A tryptophan on one helix, with glutamates and arginines close by, is the landmark of this site on a BrnT family toxin from Chloroflexota. The binder is an antibody Fv. Every structure and change in binding described here is a computer's prediction, and none has been measured.

Target sequence: MWIEDLIWDDYNTEHIAWHQVERREVEEAVWGDVWFKKGPGKKRYYAYSQTREGRYLFVVLDREYDNYFYVVTARDMDDNDKRLYRRGRRR

Starting design: VH: QVQLQQPGAELVKPGASVKLSCKASGYTDYFSKYNWVKQRPGQGLEWIGNILPYNGRTNYNERFKSKATLTVDTSSSTAYMQLSSLTSDDSAVYYCARLPGSYYPLSYWGQGTLVTVSA VL: EIVMTQAAPSVPVTPGESVSISCRSSKSFLSRYQRSYLYWFLQRPGQSPQLLIYRVSKRASGVPDRFSGSGSGTAFTLRISRVEAEDVGVYYCLQSVTPPRTFGAGTKLELK

Here is the predicted structure of the unmutated complex.
Amino acid sequence: MWIEDLIWDDYNTEHIAWHQVERREVEEAVWGDVWFKKGPGKKRYYAYSQTREGRYLFVVLDREYDNYFYVVTARDMDDNDKRLYRRGRRR
Amino acid sequence: QVQLQQPGAELVKPGASVKLSCKASGYTDYFSKYNWVKQRPGQGLEWIGNILPYNGRTNYNERFKSKATLTVDTSSSTAYMQLSSLTSDDSAVYYCARLPGSYYPLSYWGQGTLVTVSA
Amino acid sequence: EIVMTQAAPSVPVTPGESVSISCRSSKSFLSRYQRSYLYWFLQRPGQSPQLLIYRVSKRASGVPDRFSGSGSGTAFTLRISRVEAEDVGVYYCLQSVTPPRTFGAGTKLELK
Repeated sequence: MWIEDLIWDDYNTEHIAWHQVERREVEEAVWGDVWFKKGPGKKRYYAYSQTREGRYLFVVLDREYDNYFYVVTARDMDDNDKRLYRRGRRR
Repeated sequence: QVQLQQPGAELVKPGASVKLSCKASGYTDYFSKYNWVKQRPGQGLEWIGNILPYNGRTNYNERFKSKATLTVDTSSSTAYMQLSSLTSDDSAVYYCARLPGSYYPLSYWGQGTLVTVSA
Repeated sequence: EIVMTQAAPSVPVTPGESVSISCRSSKSFLSRYQRSYLYWFLQRPGQSPQLLIYRVSKRASGVPDRFSGSGSGTAFTLRISRVEAEDVGVYYCLQSVTPPRTFGAGTKLELK
């Protein structure tokens, strides 16, 4: 999957901060070794990855146009997320 | 502040290749792309492509995909563009730039390298 | 590929006048998050381009408030009020909505 850039604004930066996730951590996760899964609808995608320090992140992205993706939310993976991530990476 | 340092000029022969450098100094963000832009004498600006320092991923303008090859050496904070099979149409100033992102509107341009293709 | 058209290749101006420079895209820029990645640059004679306006209407750091940007969809405008001699140069619009990133051909601002 091709991503040209992530879209950030004050709203989504503040929103992920409620999950104690920084913009830098989402950038590390998305531009690193990431596994993507198509979400519901035409534009929703899920990104499963780790930060440089090993933090397991689940990131929700919406495609805005072409390959620009809005960061809808980001949080730590729960156990089910980690299971999906590990299986997806093996394939 | 970021500064981008480029050599001032390169004189090359038709059919040869040249590798242009762009050295970043000051604070650098590995998630900000190096963009390359062509400007022929007295003409406008043309985007060639970019490279993401974090993972080396490139995106090319299709017009330049067979002409330009972008690389980056993160240990020296230097981006490179190789131009191949040079013709007189390749004579231009080539800029490296950090163009604005979606949130932080920072833009830094090198001084440009004048490439002259002459027999 | 999105074509960016700046219909006027040059605009003569007297210092103190106001001027508008137009940029039109071949494709509409619509975002449900109200973002359009349209930028304006100034290239003064012998210099590298410098950023004036980002995301249609927001001034870059250090840019005087006599520069303003507006527009939506396919039509965008850079306005310069009370033009000064230092404003001479070529003005380019840039879209970063869809690769390849594309510049307009430029509009040269000249003193009469």

Numbering runs sequentially along each chain. Antibody residues carry the label VH or VL, and unlabelled residues belong to the target. Each mutant is built on, and compared with, the incumbent, the best design so far.

## VL Pro99→Ala

Problem: In which direction does VL Pro99→Ala push predicted binding?

Solution: Upward, and the mutant becomes the incumbent. The proline in CDR-L3 rests against Glu4, whereas alanine only grazes Asp66. Elsewhere, VH Ser102 settles against Ile7 and VH Tyr104 gains a hydrogen bond to Arg23. Removing the rigid ring may let the neighbouring loops seat better.

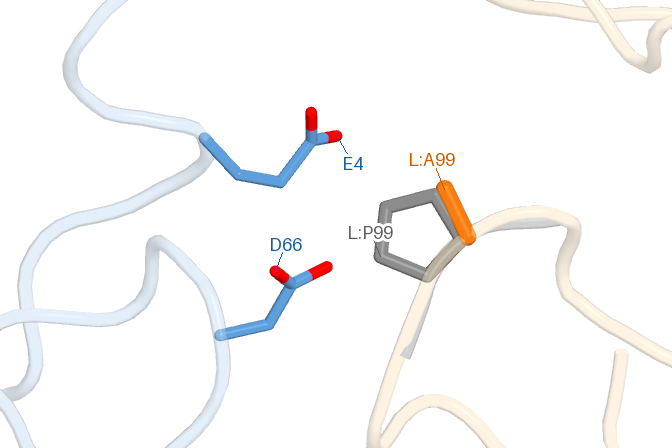
VL Pro99→Ala near Glu4 and Asp66, with the old side chain gray, the new one orange and target residues blue. Only one of the repeated predictions is pictured each time, with dashes for its possible hydrogen bonds; some don't hold up in repeat predictions, and the text doesn't count them.

## VL Leu30→Phe

Problem: Does VL Leu30→Phe give better predicted affinity than the incumbent has?

Solution: No, about equal affinity, so leucine stays. This CDR-L1 leucine hydrogen-bonds to Tyr65 through its backbone. Phenylalanine hardly reaches Tyr65, and a salt bridge between VL Arg101 and Glu4 also goes. The larger ring seems to find nothing useful to cover.

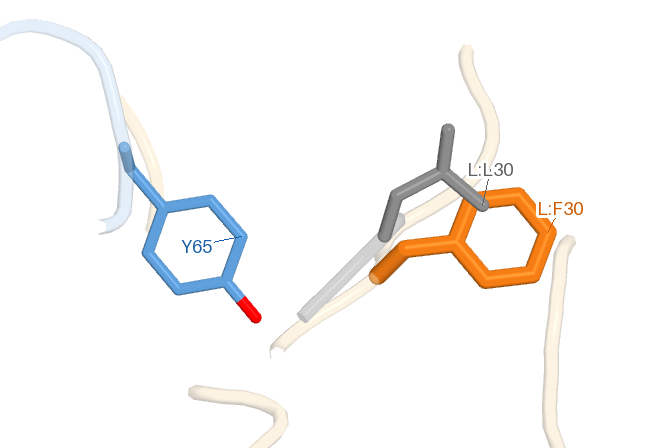
VL Leu30→Phe beside Tyr65.

## VH Phe31→Leu

Problem: Is the VH Phe31→Leu mutant predicted to bind more strongly?

Solution: Yes, it appears to, and it takes over as incumbent. In CDR-H1, phenylalanine lies against helical residues Arg24, Glu27, Glu28 and Trp31. Leucine gives up Trp31 but keeps the rest, while VH Tyr30 gains a hydrogen bond to Glu28. A smaller hydrophobic group may fit better against the carbon stems of these charged side chains.

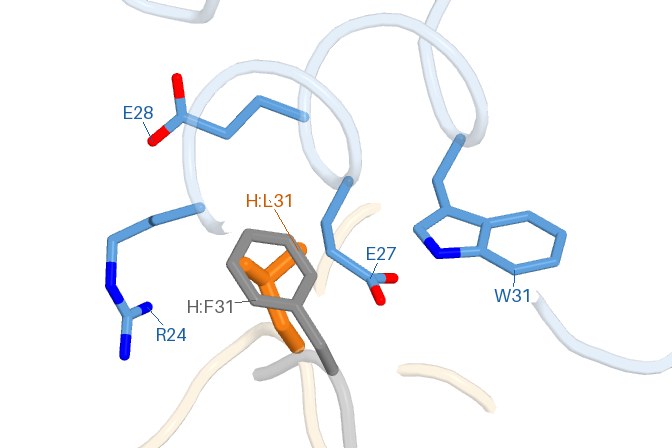
VH Phe31→Leu with Arg24, Glu27, Glu28 and Trp31.

## VL Ser96→Gly

Problem: How does predicted affinity change with VL Ser96→Gly?

Solution: It holds steady, and serine is kept. The serine's backbone, in CDR-L3, hydrogen-bonds to Tyr68. Glycine scarcely meets that residue, but the backbone of VL Ala99 picks up a bond to it, which may compensate.

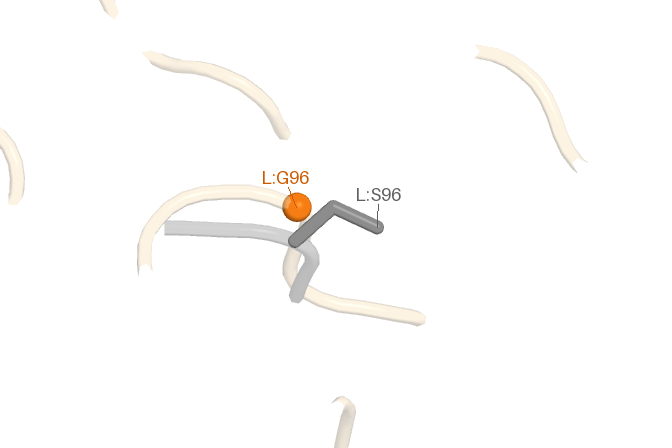
VL Ser96→Gly, with the old binder laid onto the new pose and no target residue close enough to draw.

## VH Tyr104→Trp

Problem: Is the predicted effect of VH Tyr104→Trp on affinity positive, negative or null?

Solution: Null, so the incumbent stands. This CDR-H3 tyrosine leans on Arg23 and hydrogen-bonds to it, while tryptophan makes only glancing contact. That interaction apparently contributes little.

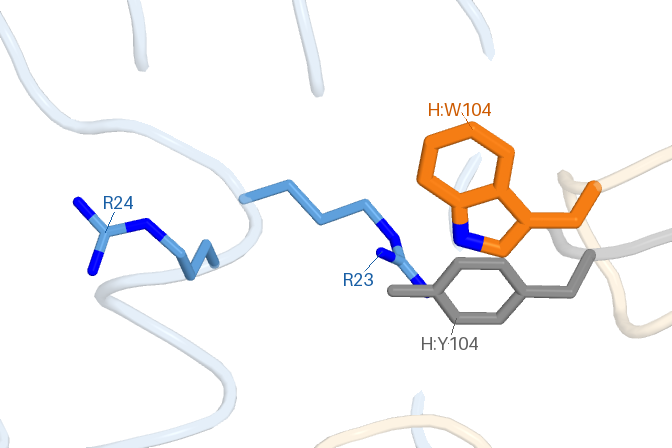
VH Tyr104→Trp near Arg23 and Arg24.

## VH Tyr103→Lys

Problem: Is VH Tyr103→Lys predicted to be affinity-enhancing, affinity-reducing or neutral?

Solution: Affinity-reducing, and tyrosine stays. Both side chains reach from CDR-H3 to Trp8 and Arg23, though the mutant loses contacts from VH Tyr30 to Arg52 and VL Ser31 to Glu64. A flexible chain probably replaces a flat ring poorly, and its positive charge may be unwelcome beside Arg23.

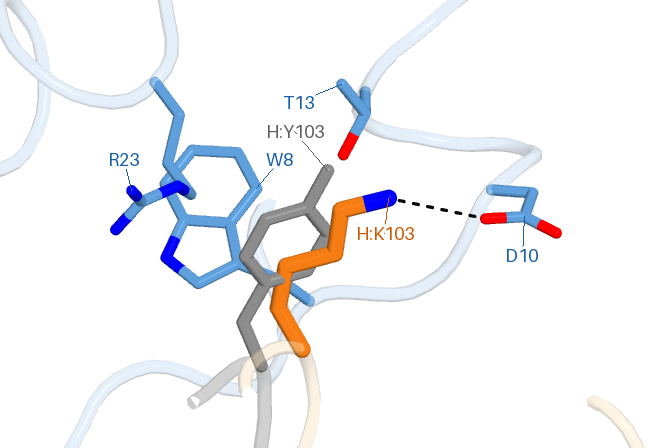
VH Tyr103→Lys among Trp8, Asp10, Thr13 and Arg23.

## VH Tyr54→Asn

Problem: Which way does VH Tyr54→Asn move predicted binding?

Solution: Sharply downward, so it is dropped. The CDR-H2 tyrosine lies against Glu28 and Trp31 and hydrogen-bonds to the Glu28 backbone. Asparagine manages only a bond to the Trp31 backbone, while VH Asn55 loses its own bond there and VH Tyr30 loses its bond to Glu28. A small polar group seems unable to replace the ring's broad surface.

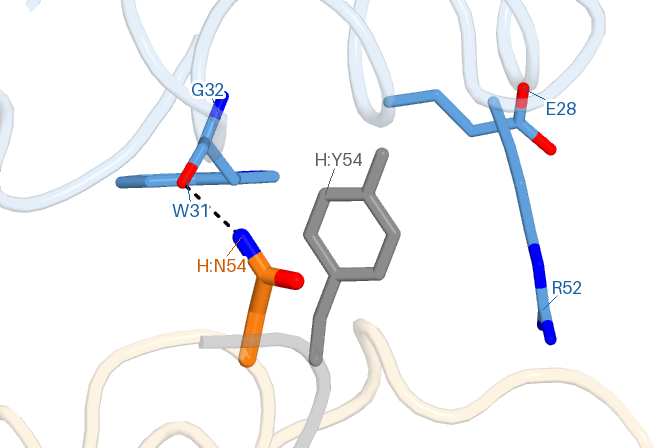
VH Tyr54→Asn with Glu28, Trp31, Gly32 and Arg52.

## VH Ser107→Ala

Problem: Does VH Ser107→Ala improve on the incumbent's predicted affinity?

Solution: Yes, and the substitution is carried forward. Neither serine nor alanine at this CDR-H3 position keeps a lasting hold on the target, so contacts do not explain the gain. An effect on loop shape is one possibility.

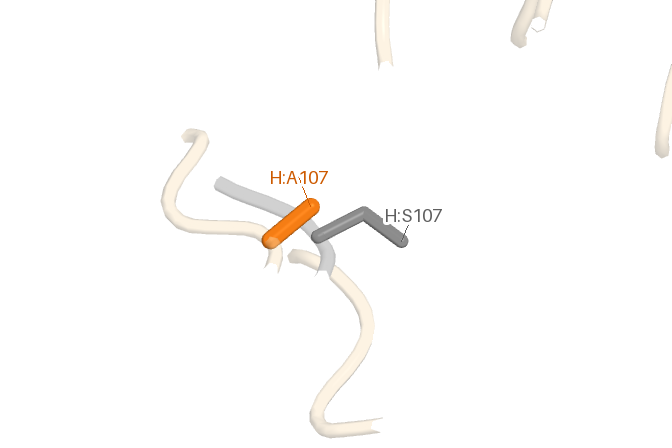
VH Ser107→Ala, with no target residue close enough to draw.

## VL Lys58→Glu

Problem: Is the VL Lys58→Glu mutant expected to bind more strongly?

Solution: Yes, it appears to, and it becomes the incumbent. Neither residue engages the target from this spot in CDR-L2. Elsewhere, VL Tyr37 gains contact with Asp5, and VH Lys33 loses a hydrogen bond to the Glu4 backbone. Any benefit of the charge reversal is presumably indirect.

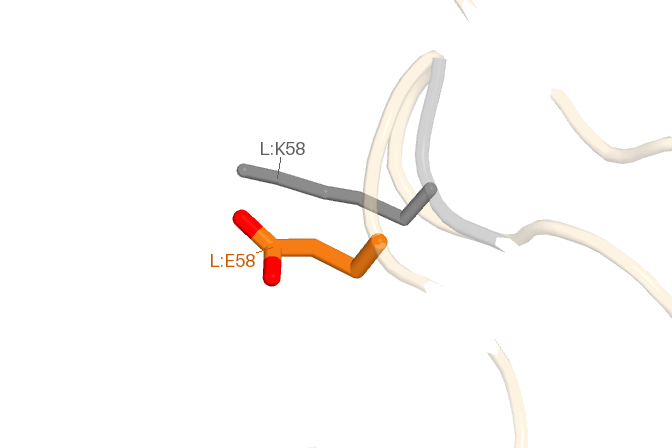
VL Lys58→Glu, with no target residue near enough to show.

## VH Tyr30→Arg

Problem: What happens to predicted affinity with VH Tyr30→Arg?

Solution: It falls, and tyrosine is retained. This CDR-H1 tyrosine both touches and hydrogen-bonds to Glu28 and Arg52. Arginine might seem a natural partner for the glutamate, but it loses those interactions and sits near the like charge of Arg52. A neutral ring with a hydroxyl probably suits this mixed-charge patch better.

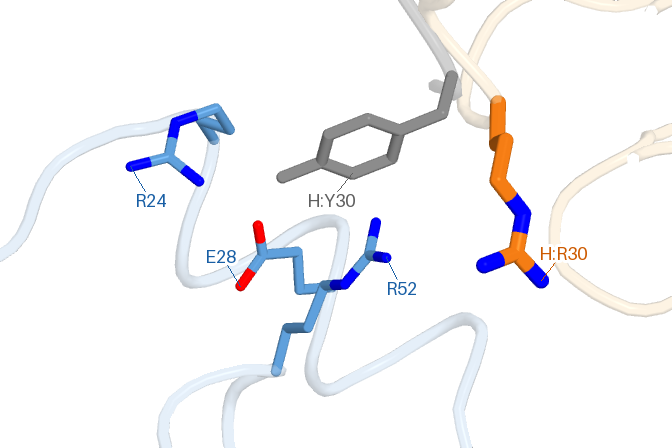
VH Tyr30→Arg near Arg24, Glu28 and Arg52.

## VH Tyr103→Glu

Problem: Is the modelled effect of VH Tyr103→Glu on affinity positive, negative or null?

Solution: Negative, so the incumbent remains. In the current model, the tyrosine spans Trp8, Asp9, Asp10 and Thr13, hydrogen-bonding to Asp10. Glutamate keeps Trp8 and Asp9 and forms a salt bridge with Arg23, but brings its negative charge close to Asp10. Since lysine also fares worse, the position seems to favor an uncharged ring over either charge.

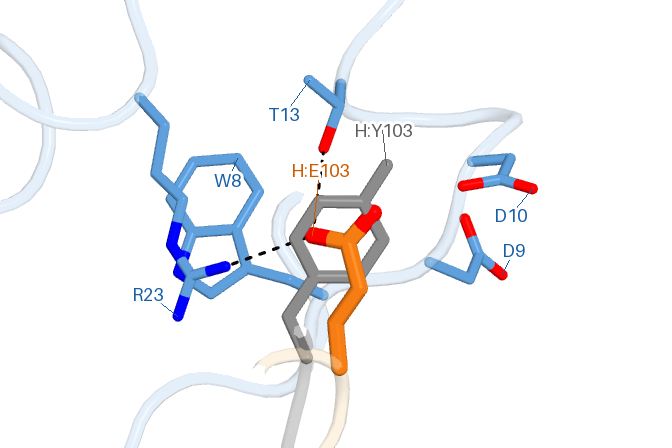
VH Tyr103→Glu among Trp8, Asp9, Asp10, Thr13 and Arg23.

## VH Ser32→Trp

Problem: Does VH Ser32→Trp count as enhancing, reducing or neutral for predicted affinity?

Solution: Neutral, and serine stays. Neither side chain makes consistent contact with the target from this CDR-H1 position. Other contacts shuffle: VH Lys33 regains its bond to the Glu4 backbone, while VH Tyr103 loses its bond to Asp10. The added bulk brings no evident benefit.

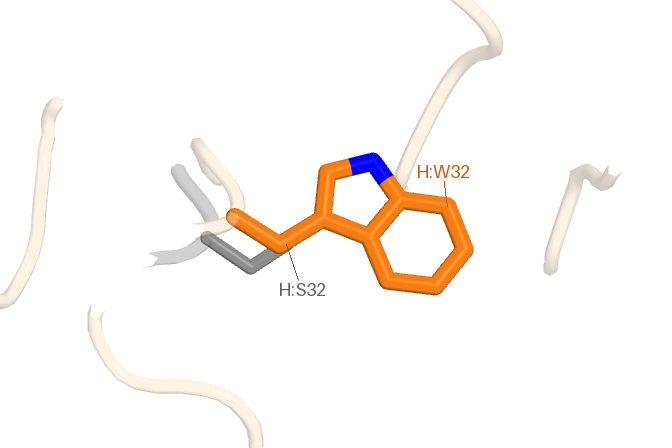
VH Ser32→Trp, with no target residue close enough to draw.

## VH Tyr54→Asp

Problem: In which direction does VH Tyr54→Asp push predicted binding?

Solution: Steeply downward, and tyrosine keeps its place. Aspartate forms a salt bridge with Arg52 but surrenders the ring's contact with Glu28 and Trp31, along with the hydrogen bond to the Glu28 backbone. As with asparagine, a short side chain leaves this surface uncovered, and a charge pair apparently cannot repay the loss.

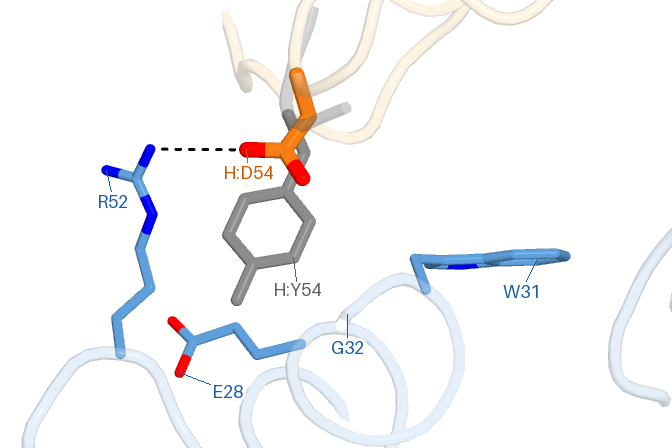
VH Tyr54→Asp with Glu28, Trp31, Gly32 and Arg52.

## VL Tyr33→Thr

Problem: Does VL Tyr33→Thr give better predicted affinity than the incumbent has?

Solution: No, poorer affinity, so it is set aside. The CDR-L1 tyrosine covers strand residues Ile7, Glu64, Tyr65 and Tyr70, whereas threonine reaches only Ile7. The salt bridge from VL Arg32 to Asp9 also disappears. This broad, partly aromatic patch likely needs a large side chain.

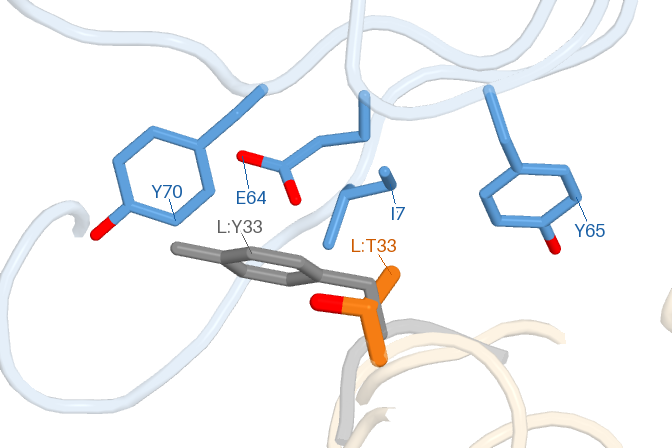
VL Tyr33→Thr against Ile7, Glu64, Tyr65 and Tyr70.

## VH Ser102→Phe

Problem: Is the VH Ser102→Phe mutant predicted to bind more strongly?

Solution: No, it appears comparable, and serine is kept. From CDR-H3, serine touches Ile7 and hydrogen-bonds to the backbone of Leu6 and Trp8. Phenylalanine instead lies against Ile7 and Trp8 and bonds to Arg23 through its backbone, while VH Tyr103 loses contact with Trp8 and Asp9 and its bond to Asp10. The gains and losses seem to cancel.

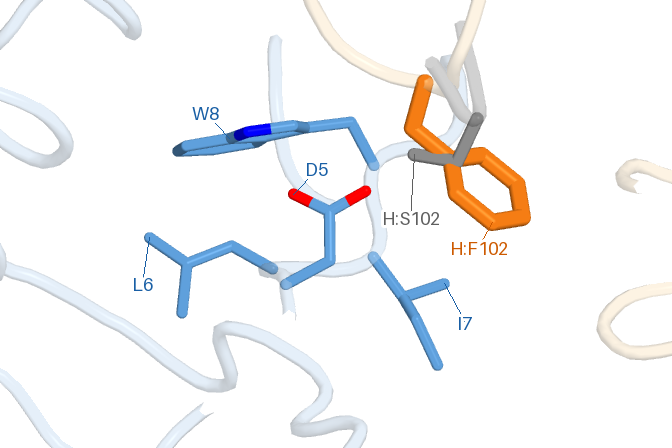
VH Ser102→Phe alongside Asp5, Leu6, Ile7 and Trp8.

## VH Leu31→Arg

Problem: How does predicted affinity respond to VH Leu31→Arg?

Solution: It falls a long way, so leucine stays. Leucine nestles against Arg24, Glu27 and Glu28. Arginine forms a salt bridge with Glu27 and reaches Trp31, but lets go of Glu28 and approaches the positive Arg23. Repulsion may contribute, and since phenylalanine also trails leucine, a compact nonpolar side chain looks like the best fit.

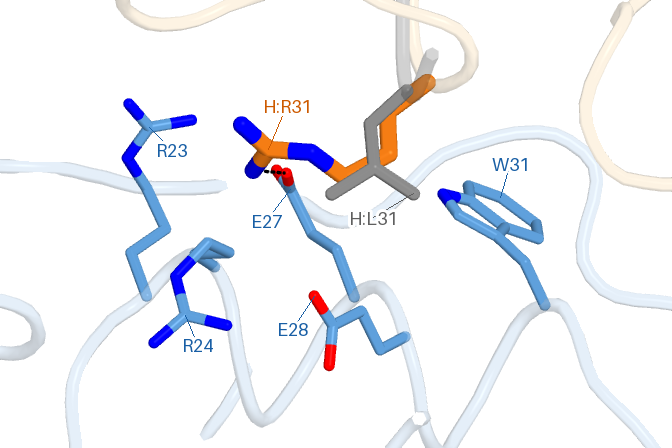
VH Leu31→Arg among Arg23, Arg24, Glu27, Glu28 and Trp31.

## What this target wants

The best design combines VL Pro99→Ala, VH Phe31→Leu, VH Ser107→Ala and VL Lys58→Glu. Its modelled interface is confident, and it is predicted to bind far better than the starting design.

Final design: VH: QVQLQQPGAELVKPGASVKLSCKASGYTDYLSKYNWVKQRPGQGLEWIGNILPYNGRTNYNERFKSKATLTVDTSSSTAYMQLSSLTSDDSAVYYCARLPGSYYPLAYWGQGTLVTVSA VL: EIVMTQAAPSVPVTPGESVSISCRSSKSFLSRYQRSYLYWFLQRPGQSPQLLIYRVSERASGVPDRFSGSGSGTAFTLRISRVEAEDVGVYYCLQSVTAPRTFGAGTKLELK

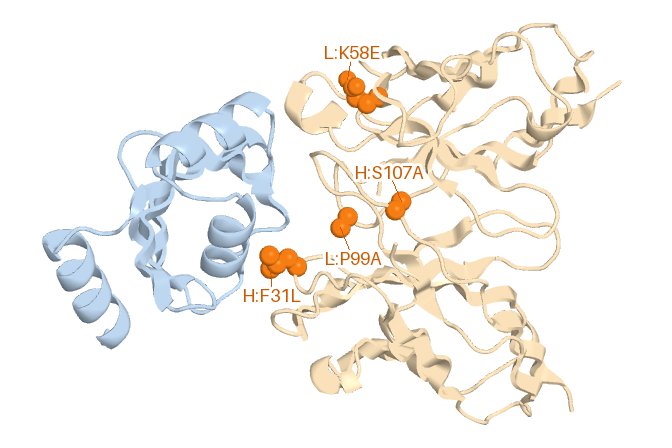
The whole final complex, with the target pale blue, the binder pale orange and side chains that differ from the start as orange spheres.

The predictions favor tyrosines at the positions that carry the interface: VH Tyr54 over Glu28 and Trp31, VH Tyr30 between Glu28 and Arg52, VH Tyr103 across Trp8 and Asp10, and VL Tyr33 on the strands around Ile7 and Tyr65. Against Arg24, Glu27 and Glu28, they favor a modest hydrophobic side chain, VH Leu31.

Away from those anchors, they prefer alanine at VL 99 and VH 107 and glutamate at VL 58, probably for indirect reasons. Extra bulk at VL 30, VH 32, VH 102 or VH 104 brings no predicted gain.

Above all, the predictions argue against shrinking the anchoring rings or swapping the anchors for charged residues. Acidic and basic groups lie close together on this target, and even the mutants that form a new salt bridge at an anchor position are predicted to bind more weakly.